Mutating a minibinder against RsbS

The target was RsbS, a negative regulator of sigma-B from Actinomycetes: MVEVGGVLVATLGDELDDAEALAFQHDVAARVVRERVRGVLLDISALEVVDSFISKVIGDTASVVRVLGARVAVVGMRPAVAITLVELGLPLAGVTTALTLDHGMRALTRPGDGAGLPPVGDGAARGPGTP

The starting design was a minibinder of 86 residues: SKKLSKKEILKELKEILPEIFKFYRNGKLDQVSDSTLERLKDLVDQFMEREDEDDDDDEGAYEEQYYIIAAAAFVELIKEAKAKKN

Folding the sequences together gives this model.
Amino acid sequence: MVEVGGVLVATLGDELDDAEALAFQHDVAARVVRERVRGVLLDISALEVVDSFISKVIGDTASVVRVLGARVAVVGMRPAVAITLVELGLPLAGVTTALTLDHGMRALTRPGDGAGLPPVGDGAARGPGTP
Amino acid sequence: SKKLSKKEILKELKEILPEIFKFYRNGKLDQVSDSTLERLKDLVDQFMEREDEDDDDDEGAYEEQYYIIAAAAFVELIKEAKAKKN
Repeated sequence: MVEVGGVLVATLGDELDDAEALAFQHDVAARVVRERVRGVLLDISALEVVDSFISKVIGDTASVVRVLGARVAVVGMRPAVAITLVELGLPLAGVTTALTLDHGMRALTRPGDGAGLPPVGDGAARGPGTP
Repeated sequence: SKKLSKKEILKELKEILPEIFKFYRNGKLDQVSDSTLERLKDLVDQFMEREDEDDDDDEGAYEEQYYIIAAAAFVELIKEAKAKKN
């Protein structure tokens, strides 16, 4: 997992078992809290196949992120996965899908939606000589 | 051409895609009509333009946005299936 511009990019691995899914959710939640990120991009580009288990993992992870006060979007969805979700009627309820990484980043870092609250972190400690 | 909102695009995709899935399941994507293929391509293109315009008319539509990914995939699969026939 990597952080870019206040957004955590978390990659969901292929072929997760129950223990790996719980570990992934825990790691994402811990990073959201510890680093006070404002958004999470769930990168699912490694998934070739989706079923009800993986759909639930994605949805549950998104729910946890939202409860912790961050935004979430899915990125990197392969065409075959999208076809399967539509065909089987496995909606990703409450989950935004971004068509590109750039669109996902913009959706999670919109300036107007965060208005009125300064970003948390050390950015506010900059001296007056910084442009 | 007619400008559609993201919601309107997704609504039309939900009407078109079930027929395409019937052809897909039966290995007959080459039999999807040229007019259906062009309509599908047009809807995908319009949606991509809307994404770039910072248009704020359909926040709810984002939950079903993966329909566009599926639609774009079918545009290519149908084109490939038709090319193999000829």

The site centered on a nonpolar patch of the target, formed by M77 and the helical residues P79, A82, I83, L85 and V86, with the acidic E87 at its edge. It continued along a loop carrying G94, T96, T97 and L99 to H103 in the next helix. The binder laid its third helix across the patch and loop, while its first helix met the E87 end and its second met the H103 end. Every structure and every effect on binding described here was predicted by computation, and none was measured.

Each variant was made from the best design so far, called the baseline, and compared with it. Mutations always refer to the binder.

The first variant combined Y67M and I68F in the third helix and was a far poorer predicted binder. Y67 had rested against target V86, while I68 only grazed target L99. The variant could not be placed reliably on the target, so its contacts offered no explanation, and the starting design remained the baseline.

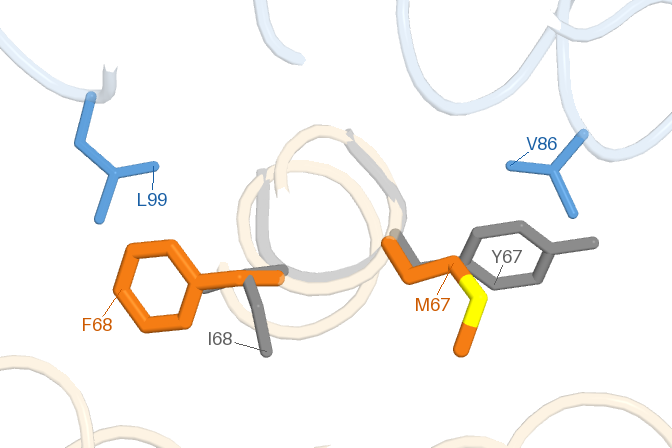
Y67M and I68F near target V86 and L99, with old side chains in gray, new ones in orange and target residues in blue. Here and below, any dashes link polar atoms that lie close in one sampled model; a bond that most other predictions lack is treated as absent in the text.

E51F with Y62E was predicted to boost binding. In the second helix, F51 kept the glutamate's contacts with target L99 and H103 and added A98. In the third, E62 stayed against target T96 and formed a salt bridge with R110. A ring suits a nonpolar neighbor and an acid suits an arginine, so either mutation could have helped, even though binder F47 lost contact with target L99. Both were carried forward.

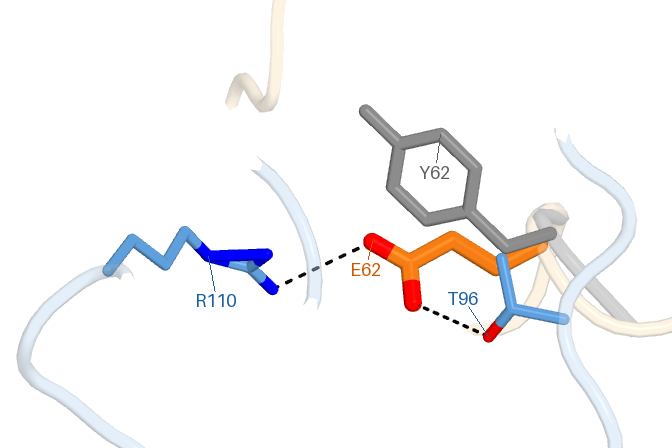
Y62E beside target T96 and R110, with the old binder overlaid on the new pose.

Q65G, A73G and K85A together were expected to enhance affinity. Q65 had hydrogen-bonded to the backbone of target T97, and A73 had touched target P79 and I83, but the glycines made little contact. Binder position 85 had no lasting contact in either form. Binder Y66 lost touch with target T97, while E62 gained a backbone-to-backbone hydrogen bond to it. Smaller residues may have let the third helix settle differently against the target. This variant became the baseline.

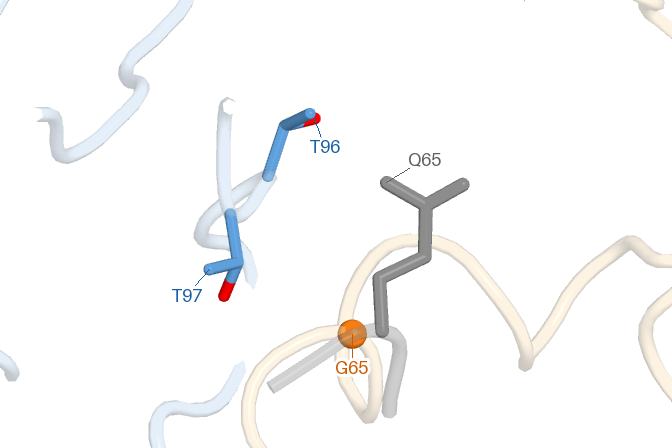
Q65G beside target T96 and T97.

For E62D, I69M and F74Q, the predicted effect was strongly negative. E62 had lain along target T96 and T97, I69 had sat among target M77, A82, T97 and L99, and F74 had covered target I83. No dependable model of the complex emerged. Reshaping a central side chain and putting a polar amide beside an isoleucine were both plausible costs, but the mutations could not be judged separately.

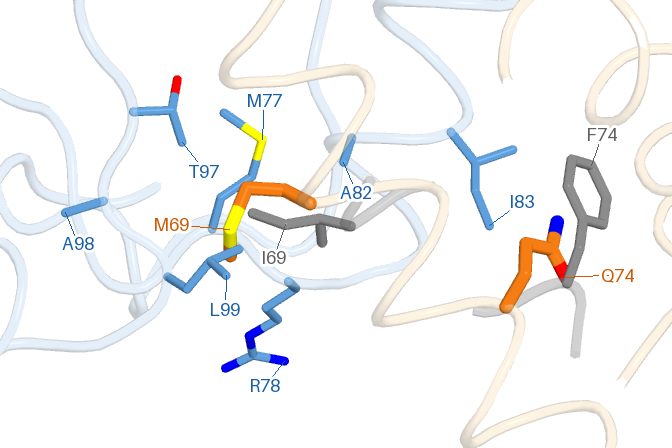
I69M and F74Q with target M77, A82, I83, T97 and L99.

The variant carrying F21T and A70G was expected to be a much weaker binder. From the first helix, F21 had spanned target I83, V86 and E87, whereas threonine reached only E87. A70 had fitted against target A82 and I83, which glycine scarcely reached. Both mutations stripped nonpolar surface from the patch, and new contacts from binder L17 and R25 apparently did not make up for it.

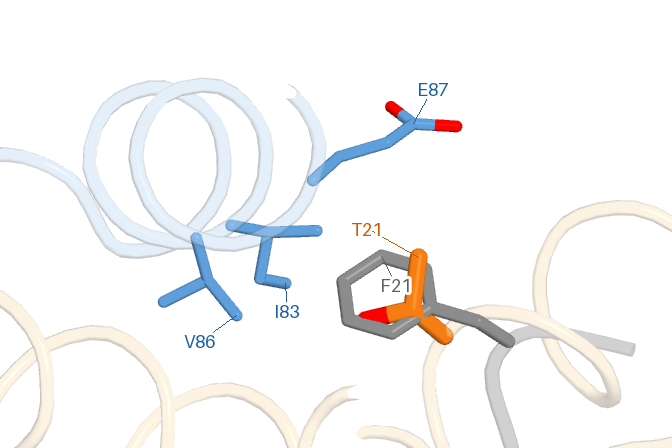
F21T facing target I83, V86 and E87.

F21H with F51M was predicted to diminish binding. H21 kept target I83 and hydrogen-bonded to E87, but lost V86. M51 only brushed target H103, giving up the ring's contacts with A98 and L99. The binder shifted, and a salt bridge between its R25 and target E87 broke. New hydrogen bonds seemed a poor exchange for these losses.

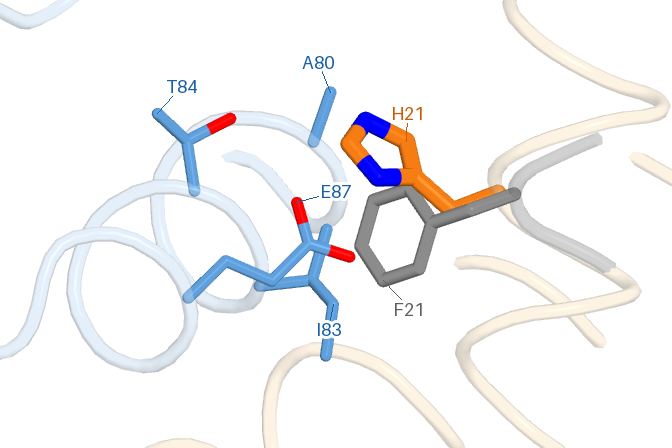
F21H near target A80, I83, T84 and E87, with the old binder overlaid on the new pose.

Pairing D54L with E63H gave a better predicted binder. In the binder's acidic loop, D54 had formed a salt bridge with target R110, and leucine instead nestled against R106, A107 and R110. Position 63 touched target G94 before and after. The contacts suggested the leucine as the source of the gain, since arginines offer nonpolar stems as well as charged tips, although it was not tested alone. Both mutations entered the baseline.

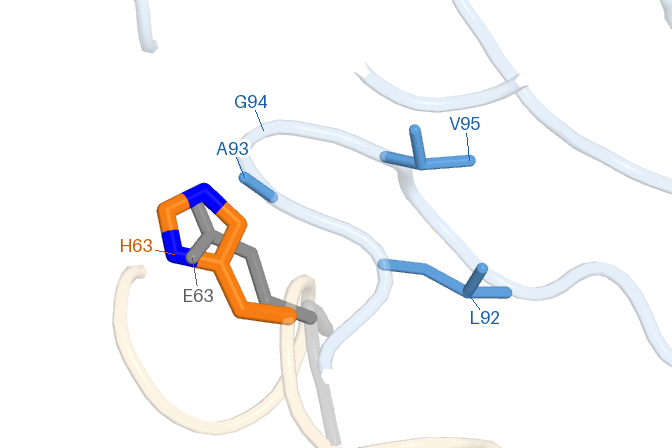
E63H beside target L92, A93, G94 and V95.

H63E, Y66V and F74I were expected to reduce affinity. E63 lost the contact with target G94 and only skimmed nearby loop residues. V66 kept the tyrosine's partners, target M77, L85 and V86, and added A82 and P91, while I74 still met target I83. The contacts did not clearly explain the decline, a reminder that touching more residues need not mean fitting better.

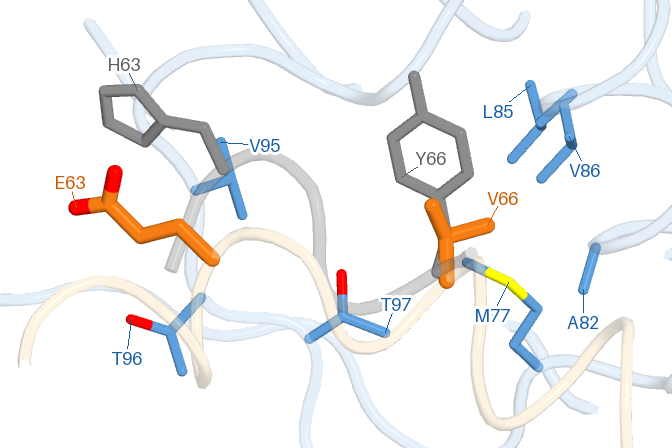
Y66V and H63E with target M77, A82, L85, V86, V95 and T96.

With D57M and H63E, the design became a much poorer predicted binder. Loop position 57 had no stable contact either way, and E63 left target G94 for a glancing contact with V86. The binder slid so that F21 and Y24 met target A80 and lost V86 and I83, respectively, and R25 lost its salt bridge. Why these mutations moved it was unclear.

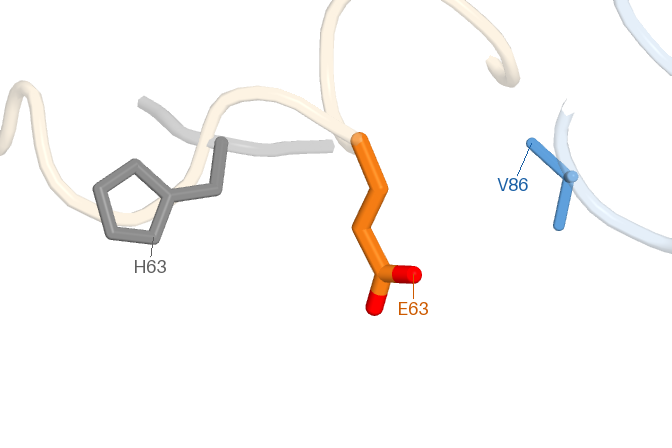
H63E near target V86, with the old binder overlaid on the new pose.

The combination of R25E, E62R and Y67Q was predicted to diminish binding sharply. R25E replaced the salt bridge to target E87 with two negative charges close together, a likely source of repulsion. Q67 largely lost the tyrosine's contact with target V86. R62 stayed on target T96 and made a backbone hydrogen bond to T97, but binder L54 came away from target R106.

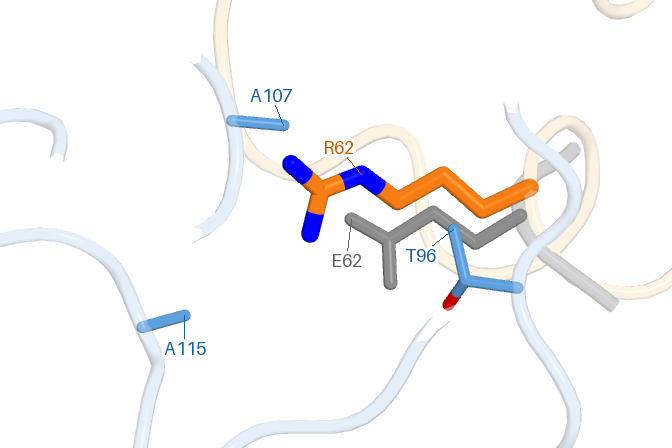
E62R with target T96, A107 and A115.

H63E with I68V left predicted binding about the same. E63 stayed against target G94 and hydrogen-bonded to its backbone, and position 68 made no persistent contact with either side chain. Histidine therefore seemed dispensable at 63, which strengthened the case for L54 in the earlier gain. The baseline was kept.

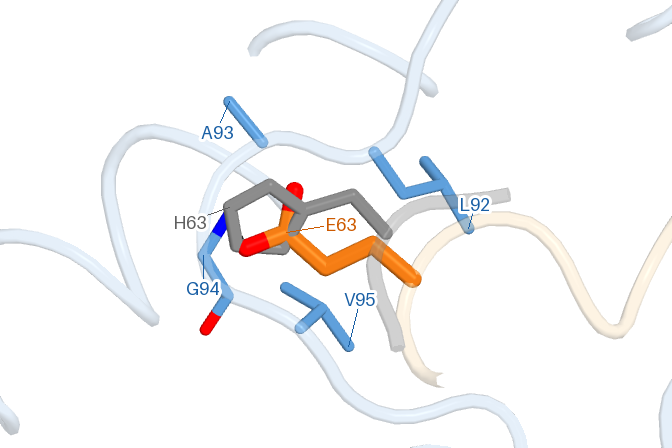
H63E beside target L92, A93, G94 and V95.

D55E and I69R had a strongly negative predicted effect. D55 had made no steady contact, whereas I69 had been surrounded by target M77, P79, A82 and L99. The variant found no convincing position on the target. Arginine was the likelier cause, because burying a long, charged side chain among nonpolar residues is costly.

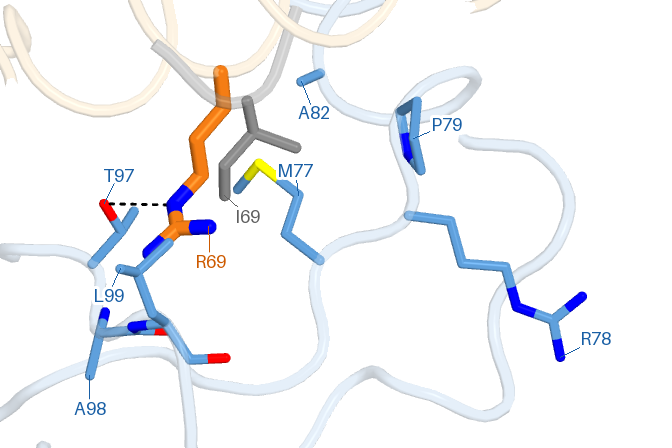
I69R amid target M77, R78, P79, A82 and L99.

R25E paired with D52E was expected to make a far weaker binder. E25 could not replace the salt bridge to target E87, and E52 lost the aspartate's faint contact with target H103. The binder shifted, drawing F21 away from target V86 and E87. Both variants containing R25E had now fared badly, suggesting that the charge pair helped position the first helix.

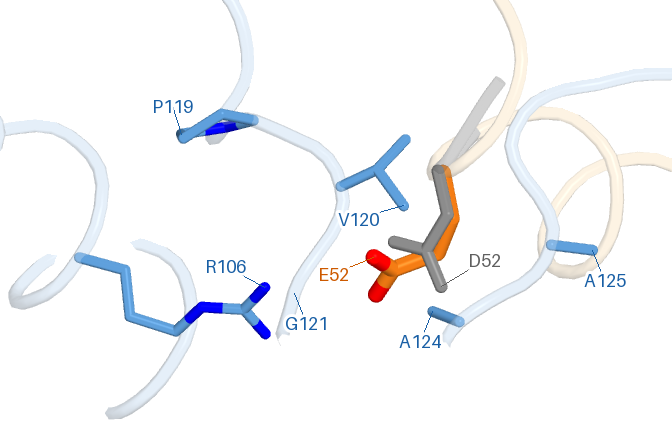
D52E with target R106, P119, V120 and G121, with the old binder overlaid on the new pose.

The predicted effect of H63E, Y66V and A72M was roughly neutral. E63 touched target G94 and V95, V66 met target M77, A82, L85 and P91, and M72 found no regular partner. Binder Y67 also gained target P91. Valine could evidently serve at 66, which cast suspicion on F74I in the earlier variant with H63E and Y66V, though compensation by A72M remained possible. The baseline did not change.

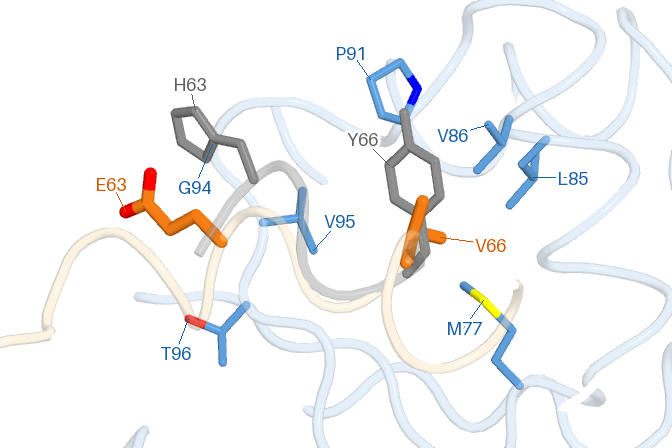
Y66V and H63E with target M77, L85, V86, P91, G94 and V95.

D52E with L54G produced a poorer predicted binder. Glycine gave up all of the leucine's contacts with target R106, A107 and R110, while position 52 lost only its light touch on target H103. The result fitted the idea that the leucine tethered the binder's loop, although glycine's flexibility might also have mattered.

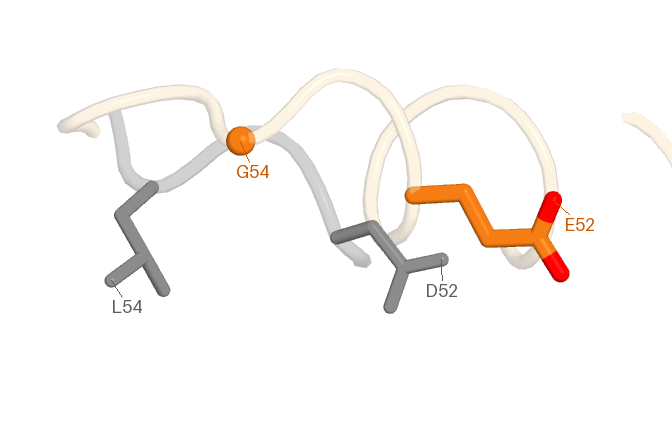
L54G and D52E, with the old binder overlaid on the new pose and no target residue near enough to draw.

Together, E62F and I69V were expected to reduce affinity. F62 kept target T96, reached H103 and made a backbone hydrogen bond to T97. V69 retained target M77 and A82 but lost P79 and L99. Valine is just one carbon smaller than isoleucine, yet the gap may have outweighed the additions at 62. Removing that position's negative charge could also have contributed.

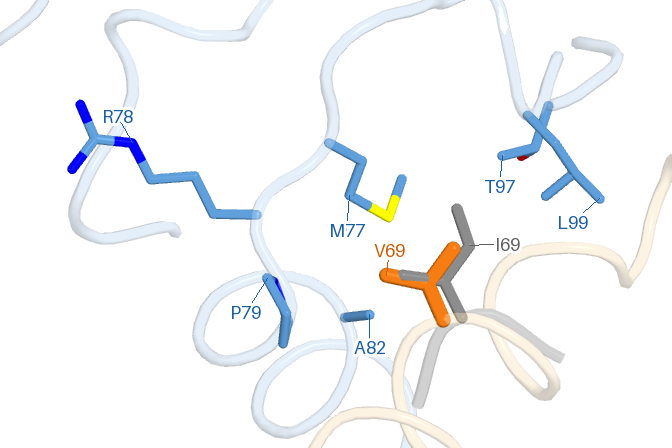
I69V among target M77, P79, A82 and L99.

A variant with F21Y and D56E was predicted to diminish binding greatly. Y21 lay against target A80 and I83 and no longer reached V86 or E87, while E56 lost a marginal contact with target R110. The binder moved, separating R25 from target E87 and F51 from target L99. Histidine at 21 had also accompanied a shift, so this position seemed poorly suited to a polar group on the ring.

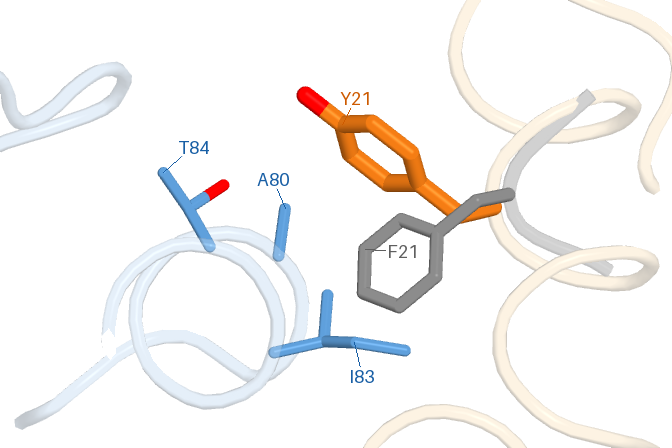
F21Y near target A80, I83 and T84, with the old binder overlaid on the new pose.

Y66W and Y67W were expected to yield a much weaker binder. W66 kept target M77, L85 and V86 and added P91, and W67 still rested on V86, so the local contacts did not account for the drop. Binder R25 did lose its salt bridge to target E87, perhaps because the bulkier rings disturbed the seating of the first helix.

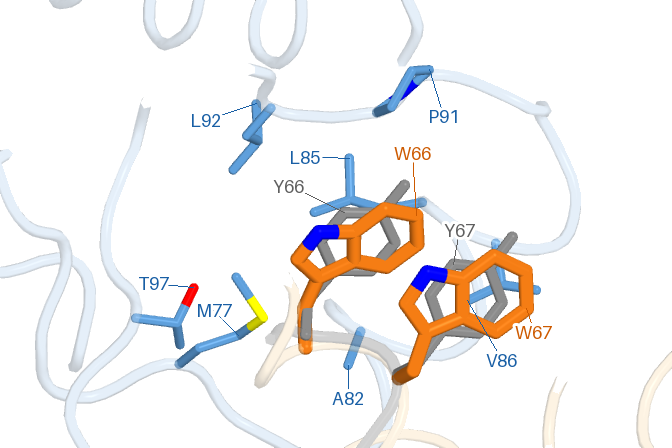
Y66W and Y67W with target M77, L85, V86 and P91.

For D52Q with L54D, the predicted effect was negative. Q52 lost the slight contact with target H103. D54 neither kept the leucine's contacts with target R106, A107 and R110 nor recovered its earlier salt bridge. As with glycine, this pointed to the value of a nonpolar side chain at 54, although position 52 had changed on both occasions.

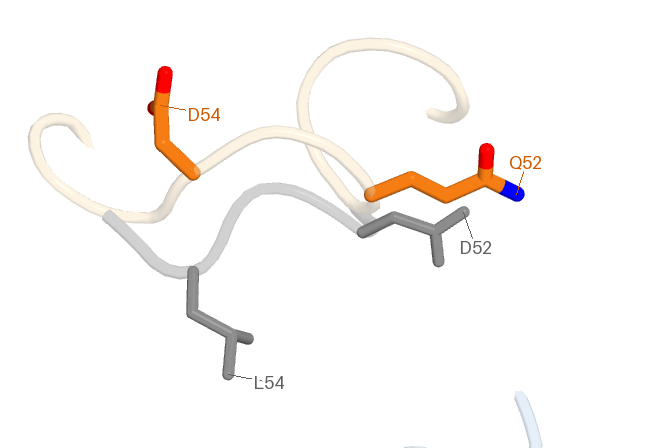
L54D and D52Q, with the old binder overlaid on the new pose and no target residue near enough to draw.

The best design overall was the baseline established by D54L and E63H. It carried E51F, D54L, Y62E, E63H, Q65G, A73G and K85A, had a confidently modelled interface, and was a far better predicted binder than the start.

Its sequence was: SKKLSKKEILKELKEILPEIFKFYRNGKLDQVSDSTLERLKDLVDQFMERFDELDDDDEGAEHEGYYIIAAAGFVELIKEAKAKAN

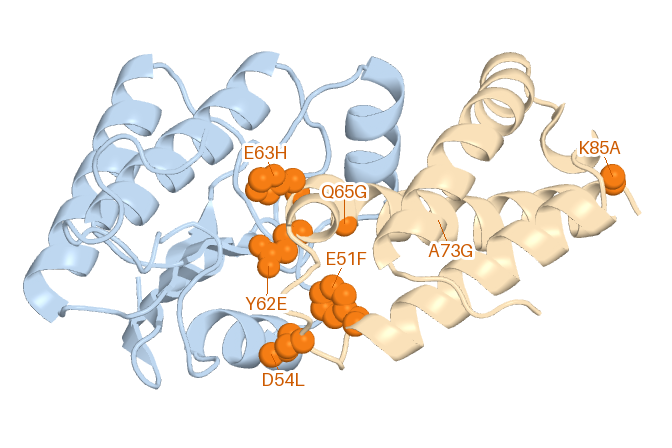
The whole final complex, with the target in pale blue, the binder in pale orange and side chains that differ from the start as orange spheres.

Because mutations always came in groups, the preferences of single positions remained inferences. Above all, the predictions favored a closely fitted nonpolar core: binder I69 among target M77, P79, A82 and L99, binder A70 and F74 against target I83, and binder Y66 and Y67 around target V86, with valine tolerated at 66 in one setting. On the first helix, they favored F21 across target I83, V86 and E87, alongside Y24 on target I83 and a positive R25 opposite target E87.

Toward the other end of the site, they favored nonpolar side chains in place of two acids, with F51 on target L99 and H103 and L54 against target R106, A107 and R110. The binder did well with glutamate at 62 and glycine at 65 and 73, and could accept histidine or glutamate at 63. The changes to avoid, by these predictions, were polar groups at binder positions 21 and 74, a negative charge at 25, a charged or shorter side chain at 69, paired tryptophans at 66 and 67, and the loss of Y67 or L54.